# Reshaping a minibinder against a Segniliparus TNT domain

The surface this binder covers is built mostly from loops, with a few strand and helix residues alongside. It mixes aromatic and aliphatic side chains with polar groups and exposed backbone. It belongs to a TNT domain-containing protein from Segniliparus, and the binder is a helical miniprotein of 63 residues.

Target sequence: MTEPVAQLNSIPAGEEFDHFGPETGRWLYPKGVSFASRSLPPESLVEPYQTYTATGEPFLPGWGLEESRAVPWFGQPGGGVQYLIVAPPGELPCVESLVLMGVLEPGSWK

Starting binder: SELYERFKKVMNERFGVSDDKVRRLYNKLYDEHGANGMSIIIRELETREAYPAMLKYLEKMLD

Structure prediction before any mutation:
């Protein structure tokens, strides 16, 4: 999968995501997808692991998630679903913005 | 090409990689992944955290 898919107006409430790294990061993954499927450098494992739950609140206009599949590289097989946070020009398309917007909240509902 | 110029831009500007190395990396990655995979890689290079080991891994590909 090599191109972004259409952005959703909102993420269904209860959908869970994670990533390795700070909230300034721009990428999210379905919670618990194998590390190898992400095609990340092994050094990313030393970054903080964080989880998030979608609240069901709509994105602000121009915001969304761009879906693709990780290609094999960094010595990793890839193939996992990944999401890039997108935003209008001049905005900060990062996890922190989605949390502040109320689209995501830190942690799991379960 | 359009993909090459995007790749060159991110490699030069974000990672400080010389034009010679950029050409060689592009050829290897394109050869392995095709145009579609290359497009995804470029977007990742433009947007992911710049882990210190990313540049080392890319340079190792040239060895």
């Amino acid at each position: 999968m090599t191109e972004p898919v259409a952005q959703l107006n909102s993420i269904p409430a209860g959908e869970e995501f994670d990533h390795f790294g700070p909230e300034t990061g721009r990428w999210l993954y379905p919670k618990g997808v194998s590390f190898a499927s992400r095609s990340l450098p092994p050094e990313s494992l030393v970054e903080p692991y964080q989880t998030y739950t979608a609240t069901g609140e709509p994105f602000l206009p121009g915001w969304g998630l761009e879906e693709s599949r990780a290609v094999p590289w960094f010595g990793q097989p890839g193939g996992g679903v990944q999401y890039l946070i997108v935003a209008p020009p001049g905005e900060l398309p990062c996890v922190e913005s989605l949390v502040l917007m109320g689209v995501l909240e830190p942690g799991s509902w379960k | 090409s359009e993909l090459y110029e995007r790749f060159k831009k991110v490699m030069n500007e974000r990672f400080g990689v010389s034009d010679d190395k950029v050409r060689r990396l592009y050829n290897k990655l394109y050869d392995e992944h095709g145009a579609n995979g290359m497009s995804i890689i470029i977007r990742e290079l433009e947007t992911r955290e710049a882990y210190p080991a990313m540049l080392k891994y890319l340079e190792k590909m040239l060895d």

All structures and outcomes here are computed predictions, untested by experiment. At each step a script makes one or more swaps in the template, meaning the best design so far, and the variant is compared with it. Swapped residues always belong to the binder.

## 1. Position 44

The variant with alanine in place of Glu44 is predicted to bind less tightly than the template. From helix 3, the glutamate lies against the target's Trp27 and hydrogen-bonds to its Trp73 and Gln82. Alanine only grazes the tryptophans and has no polar group to offer, which probably explains the loss.

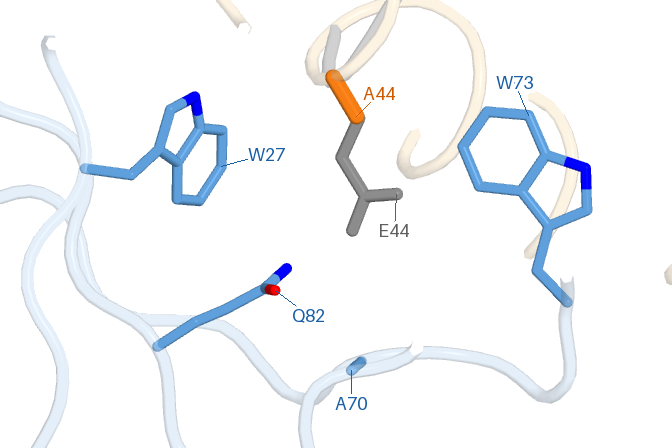
Alanine (orange) in place of Glu44 (gray), with target residues Trp27, Ala70, Trp73 and Gln82 in blue. Dashes in these pictures mark polar contacts in a single prediction; the text goes by what most predictions agree on, which may be fewer bonds.

## 2. Positions 41, 43, 45 and 47

With leucine in place of Ile41, tyrosine of Arg43, isoleucine of Leu45 and leucine of Thr47, the binder is expected to bind far worse. No reliable pose emerges, so we can only read what these helix 3 residues do in the template. Ile41 and Leu45 cover the target's Trp73, Arg43 forms a salt bridge with its Glu66, and Thr47 hydrogen-bonds to its Trp27. The new side chains can supply neither that charge nor that hydrogen bond, but no single swap can be blamed.

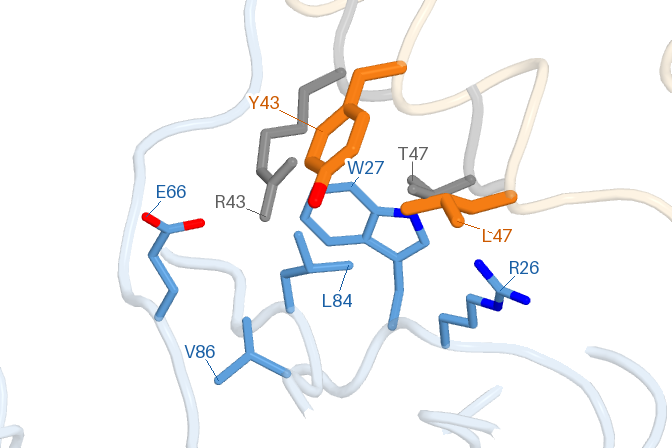
Leucine in place of Thr47 and tyrosine in place of Arg43, with target Arg26, Trp27, Glu66, Leu84 and Val86.

## 3. Positions 41 and 57

Leucine in place of Ile41, together with valine in place of Tyr57, is computed to lower affinity. In the template, Ile41 rests on the target's Val71 and Trp73, while Tyr57, in helix 4, lies on its Phe74 and hydrogen-bonds to the backbone of Phe74 and Gly75. The variant docks differently, with Leu41 on the target's Leu45 and Val57 on its Glu43 and Val46. The swaps seem to weaken the original arrangement enough for another to take over.

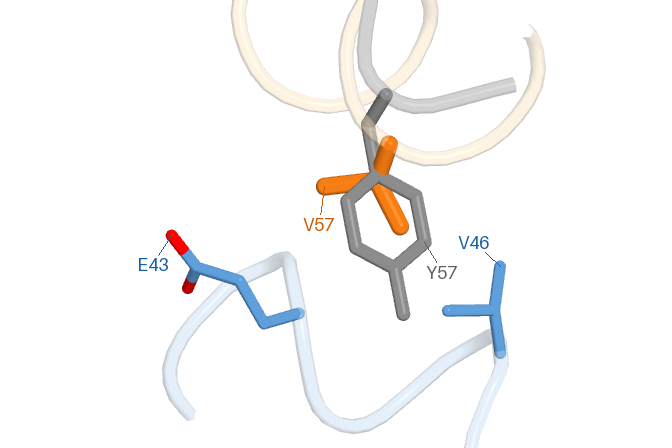
Valine in place of Tyr57, with target Glu43 and Val46 and the old binder laid onto the new pose.

## 4. Positions 41 and 45

The variant with methionine in place of Ile41 and glycine in place of Leu45 shows reduced binding in the model. Its placement is uncertain. Both original side chains touch the target's Trp73, and glycine removes one outright while also tending to loosen a helix. Either effect could contribute, as could the methionine.

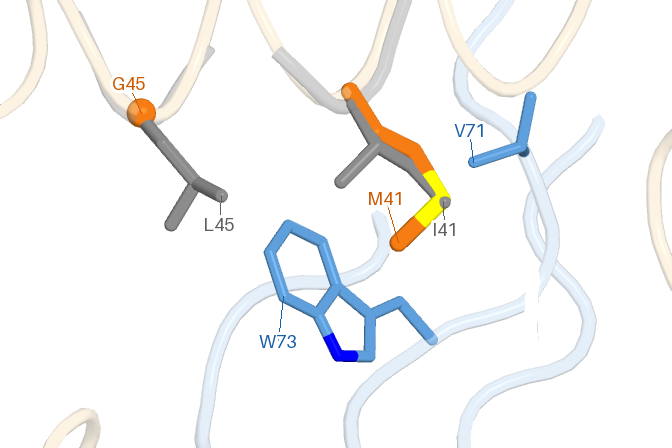
Methionine in place of Ile41 and glycine in place of Leu45, with target Val71 and Trp73.

## 5. Positions 41, 47, 48 and 49

With glutamine in place of Ile41, tryptophan of Thr47, and leucine of both Arg48 and Glu49, the binder is predicted to hold far less tightly. It finds no dependable pose. In the template, Thr47 fits against the target's Arg26, Trp27 and Leu84, where tryptophan may be too bulky. Arg48, in the following loop, hydrogen-bonds to the target's Gln82 and Ser39 backbone, which a leucine side chain cannot do. These possible costs cannot be separated.

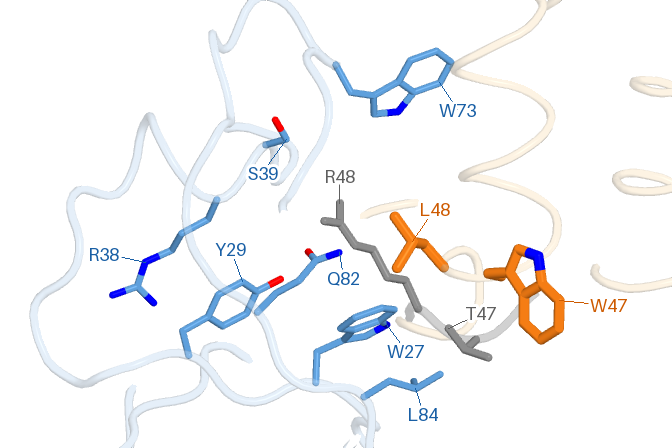
Leucine in place of Arg48 and tryptophan in place of Thr47, with target residues including Trp27, Ser39, Gln82 and Leu84.

## 6. Positions 29, 40, 57 and 58

If we put methionine in place of Leu29, aspartate of Ile40, phenylalanine of Tyr57 and isoleucine of Leu58, predicted binding is worse. The pose is unresolved. Aspartate brings a charge to where Ile40 meets the target's nonpolar Val71, and phenylalanine lacks the hydroxyl that tyrosine offers the target backbone. Both are plausible penalties, though the other swaps also alter residues near the target's Trp73.

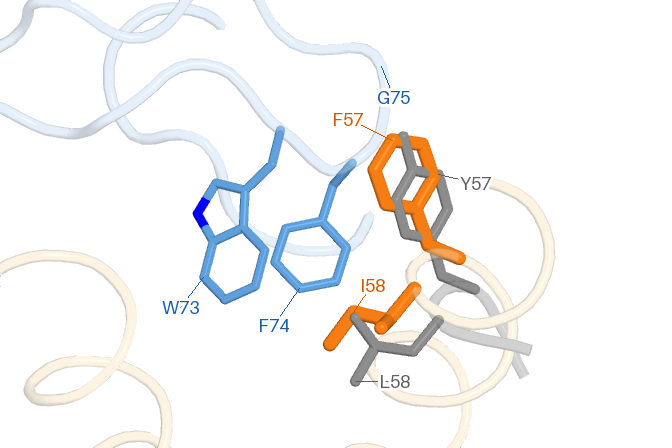
Phenylalanine in place of Tyr57 and isoleucine in place of Leu58, with target Trp73, Phe74 and Gly75.

## 7. Position 57

Valine in place of Tyr57, now alone, is modelled as affinity-lowering. There is no trustworthy pose to inspect, but a short, branched side chain is unlikely to cover the target's Phe74 as a ring does, and it cannot make the tyrosine's hydrogen bonds. This swap could by itself account for the decline in step 3.

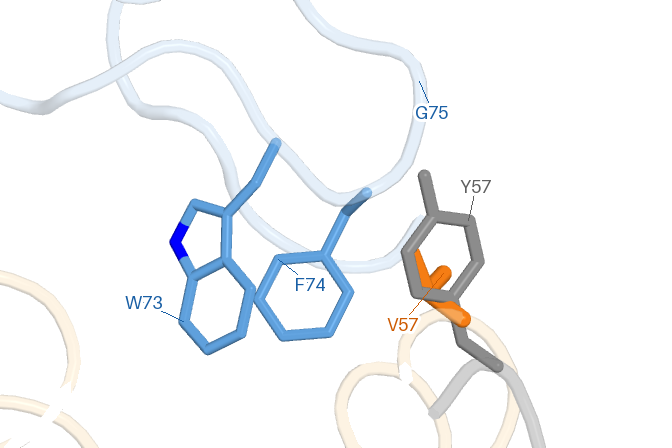
Valine in place of Tyr57, with target Trp73, Phe74 and Gly75 and the variant laid onto the earlier design's pose.

## 8. Position 51

Arginine in place of Tyr51 leaves predicted binding about unchanged. The helix 4 tyrosine leans on the target's Pro41 and Glu47. Arginine gives up the proline but adds a salt bridge to Glu47, apparently an even trade. The template stays as it is.

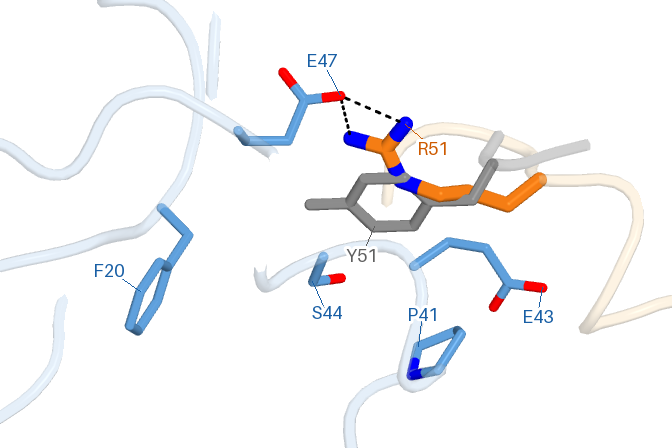
Arginine in place of Tyr51, with target residues including Pro41, Glu43 and Glu47.

## 9. Positions 36, 41, 49 and 57

The variant with threonine in place of Asn36, leucine of Ile41, lysine of Glu49 and methionine of Tyr57 is predicted to bind less tightly. Position 36 stays off the interface. Leu41 keeps the target's Trp73 but loses its Val71, and Met57 keeps its Phe74 without the backbone hydrogen bonds. Both Lys49 and the binder's Tyr51 gain polar contacts with the target's Glu47, yet these do not seem to repay the losses.

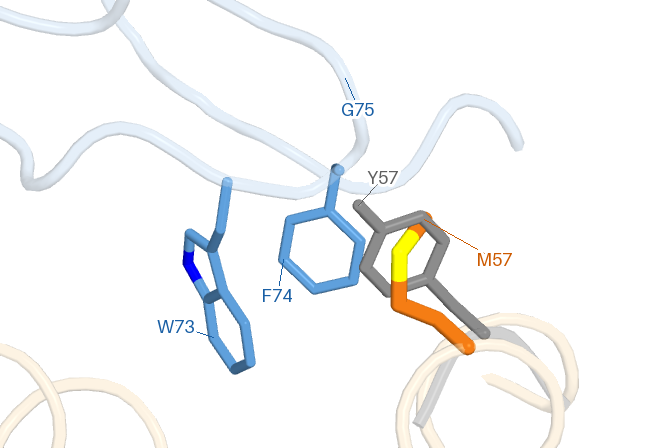
Methionine in place of Tyr57, with target Trp73, Phe74 and Gly75.

## 10. Positions 33, 44, 45 and 53

Put phenylalanine in place of His33, glutamine of Glu44, alanine of Leu45 and isoleucine of Ala53, and the binder should, by prediction, bind far worse. The model cannot place it with confidence. His33, in helix 2, normally hydrogen-bonds to the backbone of the target's Pro72, while Glu44 and Leu45 engage the adjacent Trp73. Disturbing several holds on one loop may be the cause.

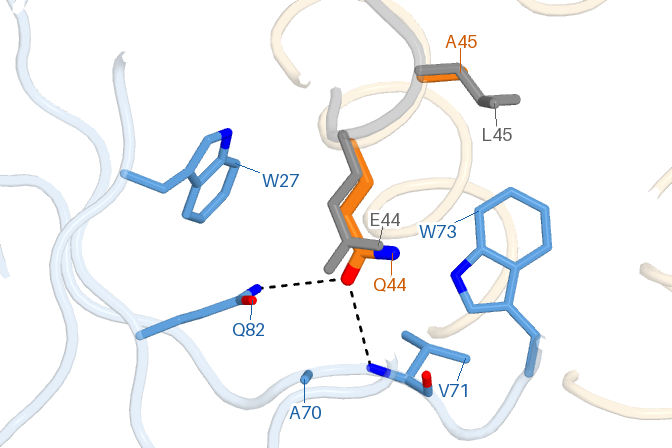
Glutamine in place of Glu44 and alanine in place of Leu45, with target residues including Trp27, Trp73 and Gln82.

## 11. Position 44

Glutamine in place of Glu44, on its own, is computed to lower affinity. It preserves the contact with the target's Trp27 and the hydrogen bond to its Gln82, but the bond to Trp73 disappears. Since the side chains have nearly the same shape, I infer that the carboxylate matters, probably as a stronger acceptor for the indole NH.

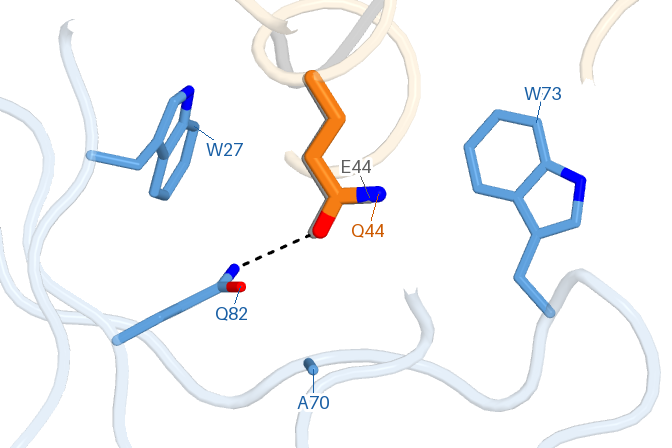
Glutamine in place of Glu44, with target Trp27, Ala70, Trp73 and Gln82.

## 12. Positions 22, 44, 51 and 54

With alanine in place of Val22, glutamine of Glu44, threonine of Tyr51 and glutamine of Met54, the variant shows reduced binding in the model. Gln44 again misses the target's Trp73, which may be explanation enough. Thr51 also falls out of contact, whereas Gln54 still meets the target's Phe74 and position 22 remains clear of the interface.

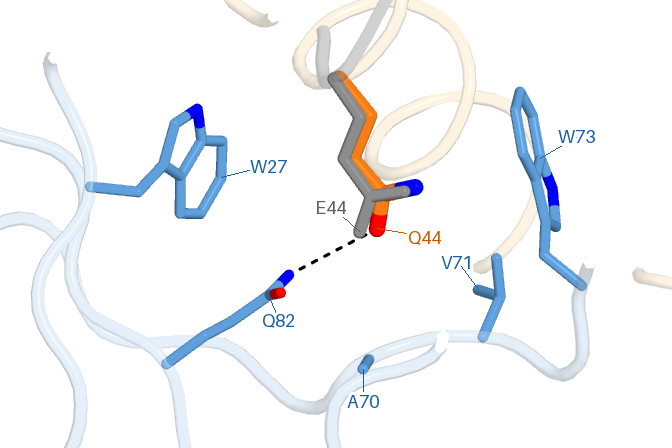
Glutamine in place of Glu44, with target residues including Trp27, Trp73 and Gln82.

## 13. Position 50

The variant with aspartate in place of Ala50 is predicted to bind more tightly, and it becomes the template. Neither residue touches the target consistently from this loop position. Elsewhere, Glu44 settles against the target's Trp73, while Arg48 loses its Leu40 contact and Tyr57 its hydrogen bond to Phe74. The contacts do not really explain the gain. Aspartate often caps the start of a helix, so it may steady helix 4.

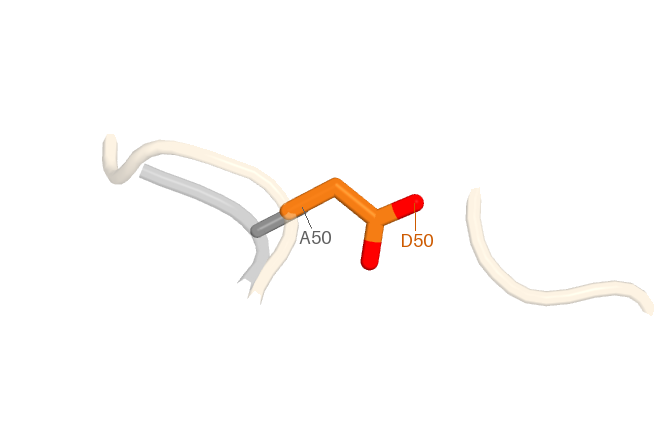
Aspartate in place of Ala50, with no target residue close enough to draw.

## 14. Position 22

With alanine in place of Val22, the binder is expected to bind about equally well. This helix 2 position makes no lasting target contact with either side chain, so trimming it presumably costs the interface little. The template keeps valine.

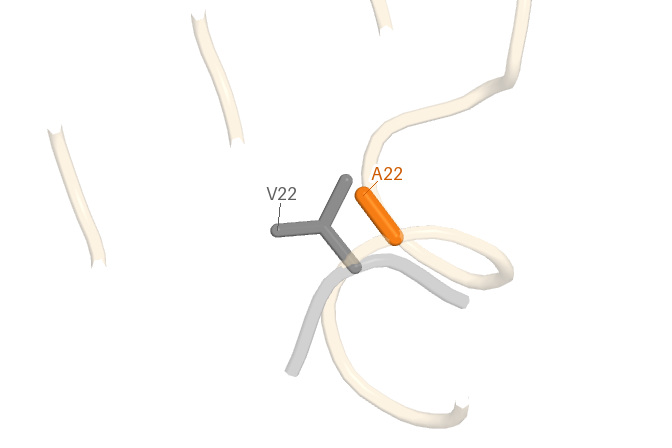
Alanine in place of Val22, with no target residue near enough to show.

## 15. Position 45

Alanine in place of Leu45 is modelled as affinity-lowering. Leucine lies against the target's Trp73, and alanine no longer reaches it. That isolated loss suggests the indole needs nonpolar cover from this position, consistent with steps 4 and 10.

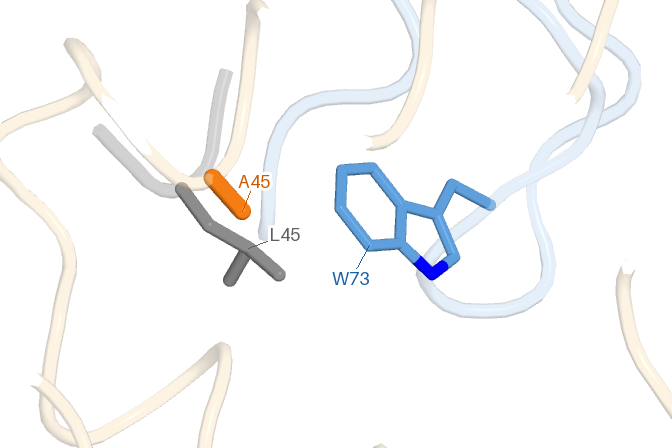
Alanine in place of Leu45, with target Trp73.

## 16. Positions 2, 41, 49 and 59

The variant with arginine in place of Glu2, alanine of Ile41, aspartate of Glu49 and asparagine of Glu59 shows improved predicted binding, and all four swaps carry forward. Positions 2 and 59 are off the interface, and Asp49 only brushes it. Ala41 keeps the target's Val71 but releases Trp73, on which the binder's Leu29 now rests. Glu44 gains a hydrogen bond to the Val71 backbone, although Arg48 loses those to the target's Tyr29 and Gln82. A smaller residue at 41 may let this loop seat differently, but no swap is tested alone.

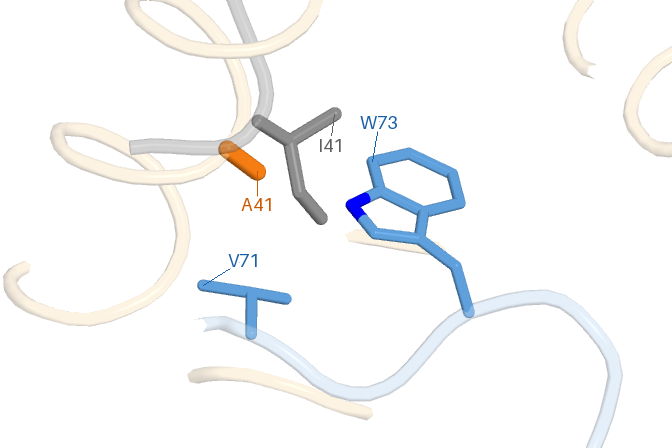
Alanine in place of Ile41, with target Val71 and Trp73.

## 17. Positions 17 and 53

With isoleucine in place of Val17 and glutamate in place of Ala53, the binder is predicted to bind more tightly, giving a new template. Position 17 sits in a loop away from the target. Glu53, in helix 4, retains alanine's contacts with the target's Pro41 and Phe74 and also reaches its Glu43, despite their like charges. Meanwhile the binder's Asp50 meets Phe74, Ala41 shifts from Val71 to Trp73, and Arg48 hydrogen-bonds to the target's Arg38 backbone. The added contacts may outweigh the repulsion, though the credit belongs to the pair.

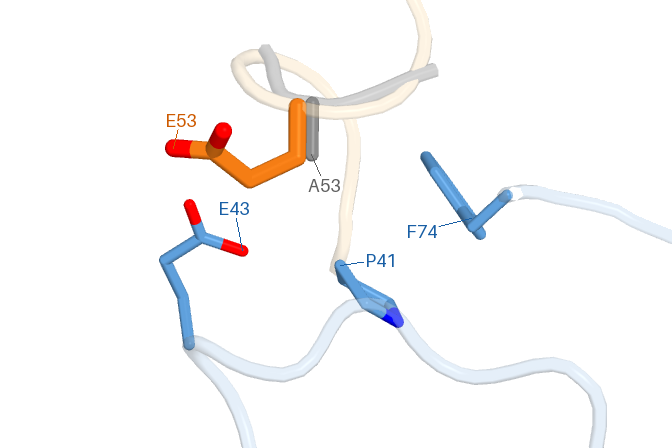
Glutamate in place of Ala53, with target Pro41, Glu43 and Phe74.

## 18. Position 39

If lysine goes in place of the binder's Ser39, predicted binding stays about the same. Although the position is in helix 3, neither side chain holds a steady contact with the target, so the added charge seems to find no partner. The swap is not kept.

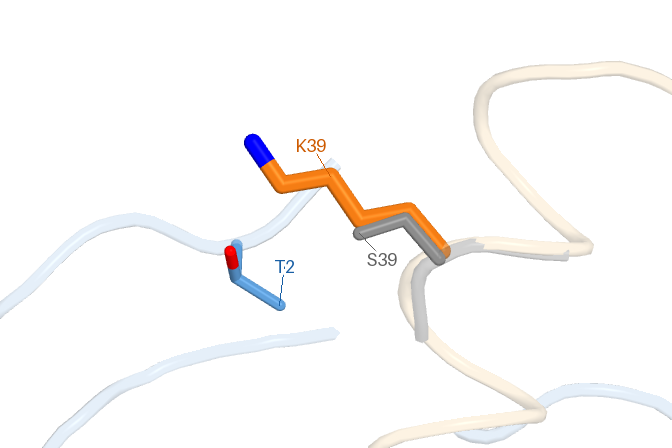
Lysine in place of Ser39, with target Thr2.

## 19. Position 44

Leucine in place of Glu44 is computed to lower affinity sharply. No credible pose remains. In the template, the glutamate lies on the target's Trp27 and hydrogen-bonds to its Trp73, Gln82 and Val71 backbone. Leucine would leave those polar groups unpartnered, so this site appears to need polar chemistry despite its aromatic walls.

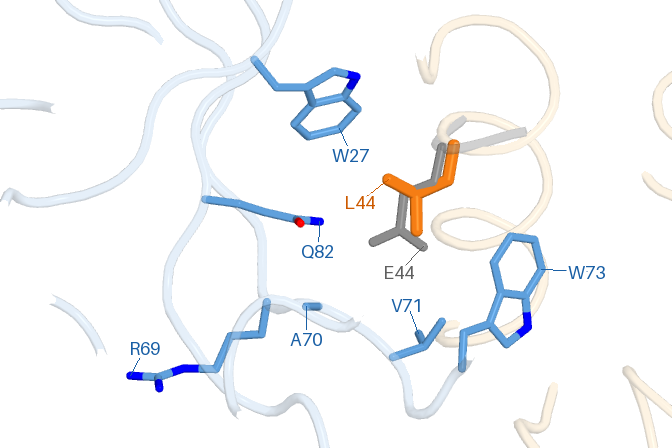
Leucine in place of Glu44, with target residues including Trp27, Val71, Trp73 and Gln82.

## The resulting design

The best design is the template from step 17, carrying Arg2, Ile17, Ala41, Asp49, Asp50, Glu53 and Asn59. It is predicted to bind far better than the starting binder, with a confidently modelled interface.

Final binder: SRLYERFKKVMNERFGISDDKVRRLYNKLYDEHGANGMSIAIRELETRDDYPEMLKYLNKMLD

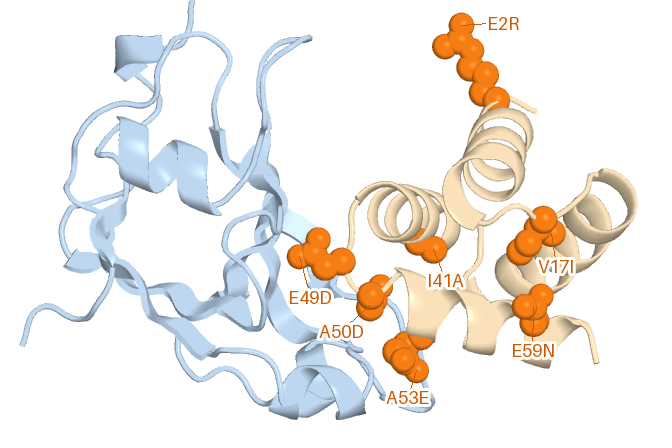
The whole final complex, with the target pale blue, the binder pale orange and side chains that differ from the start as orange spheres.

## What this target wants

Above all, the predictions favor glutamate at binder position 44, where it meets the target's Trp27, Trp73 and Gln82. Alanine, glutamine and especially leucine all fare worse. They also favor nonpolar cover over the target's loop from Val71 to Phe74. Single swaps support Leu45 and Tyr57, and the binder's Leu29, His33, Ile40, Ala41 and Met54 complete that cover. Tyr57 ends up against Trp73 and Phe74 without its original hydrogen bonds, so its large ring may be the lasting asset.

The binder's Arg43 pairs with the target's Glu66, its small, polar Thr47 bonds to Trp27, and its Arg48 reaches target backbone. These look worth keeping, although they are only ever changed in groups. Aspartate is favored at position 50, possibly for an indirect reason, while alanine at 41 and glutamate at 53 are supported only in combination. Positions 22, 39 and 51 tolerate the single swaps tried.

The predictions argue against removing the carboxylate at 44, shrinking the side chains at 45 or 57, or stripping several polar contacts at once.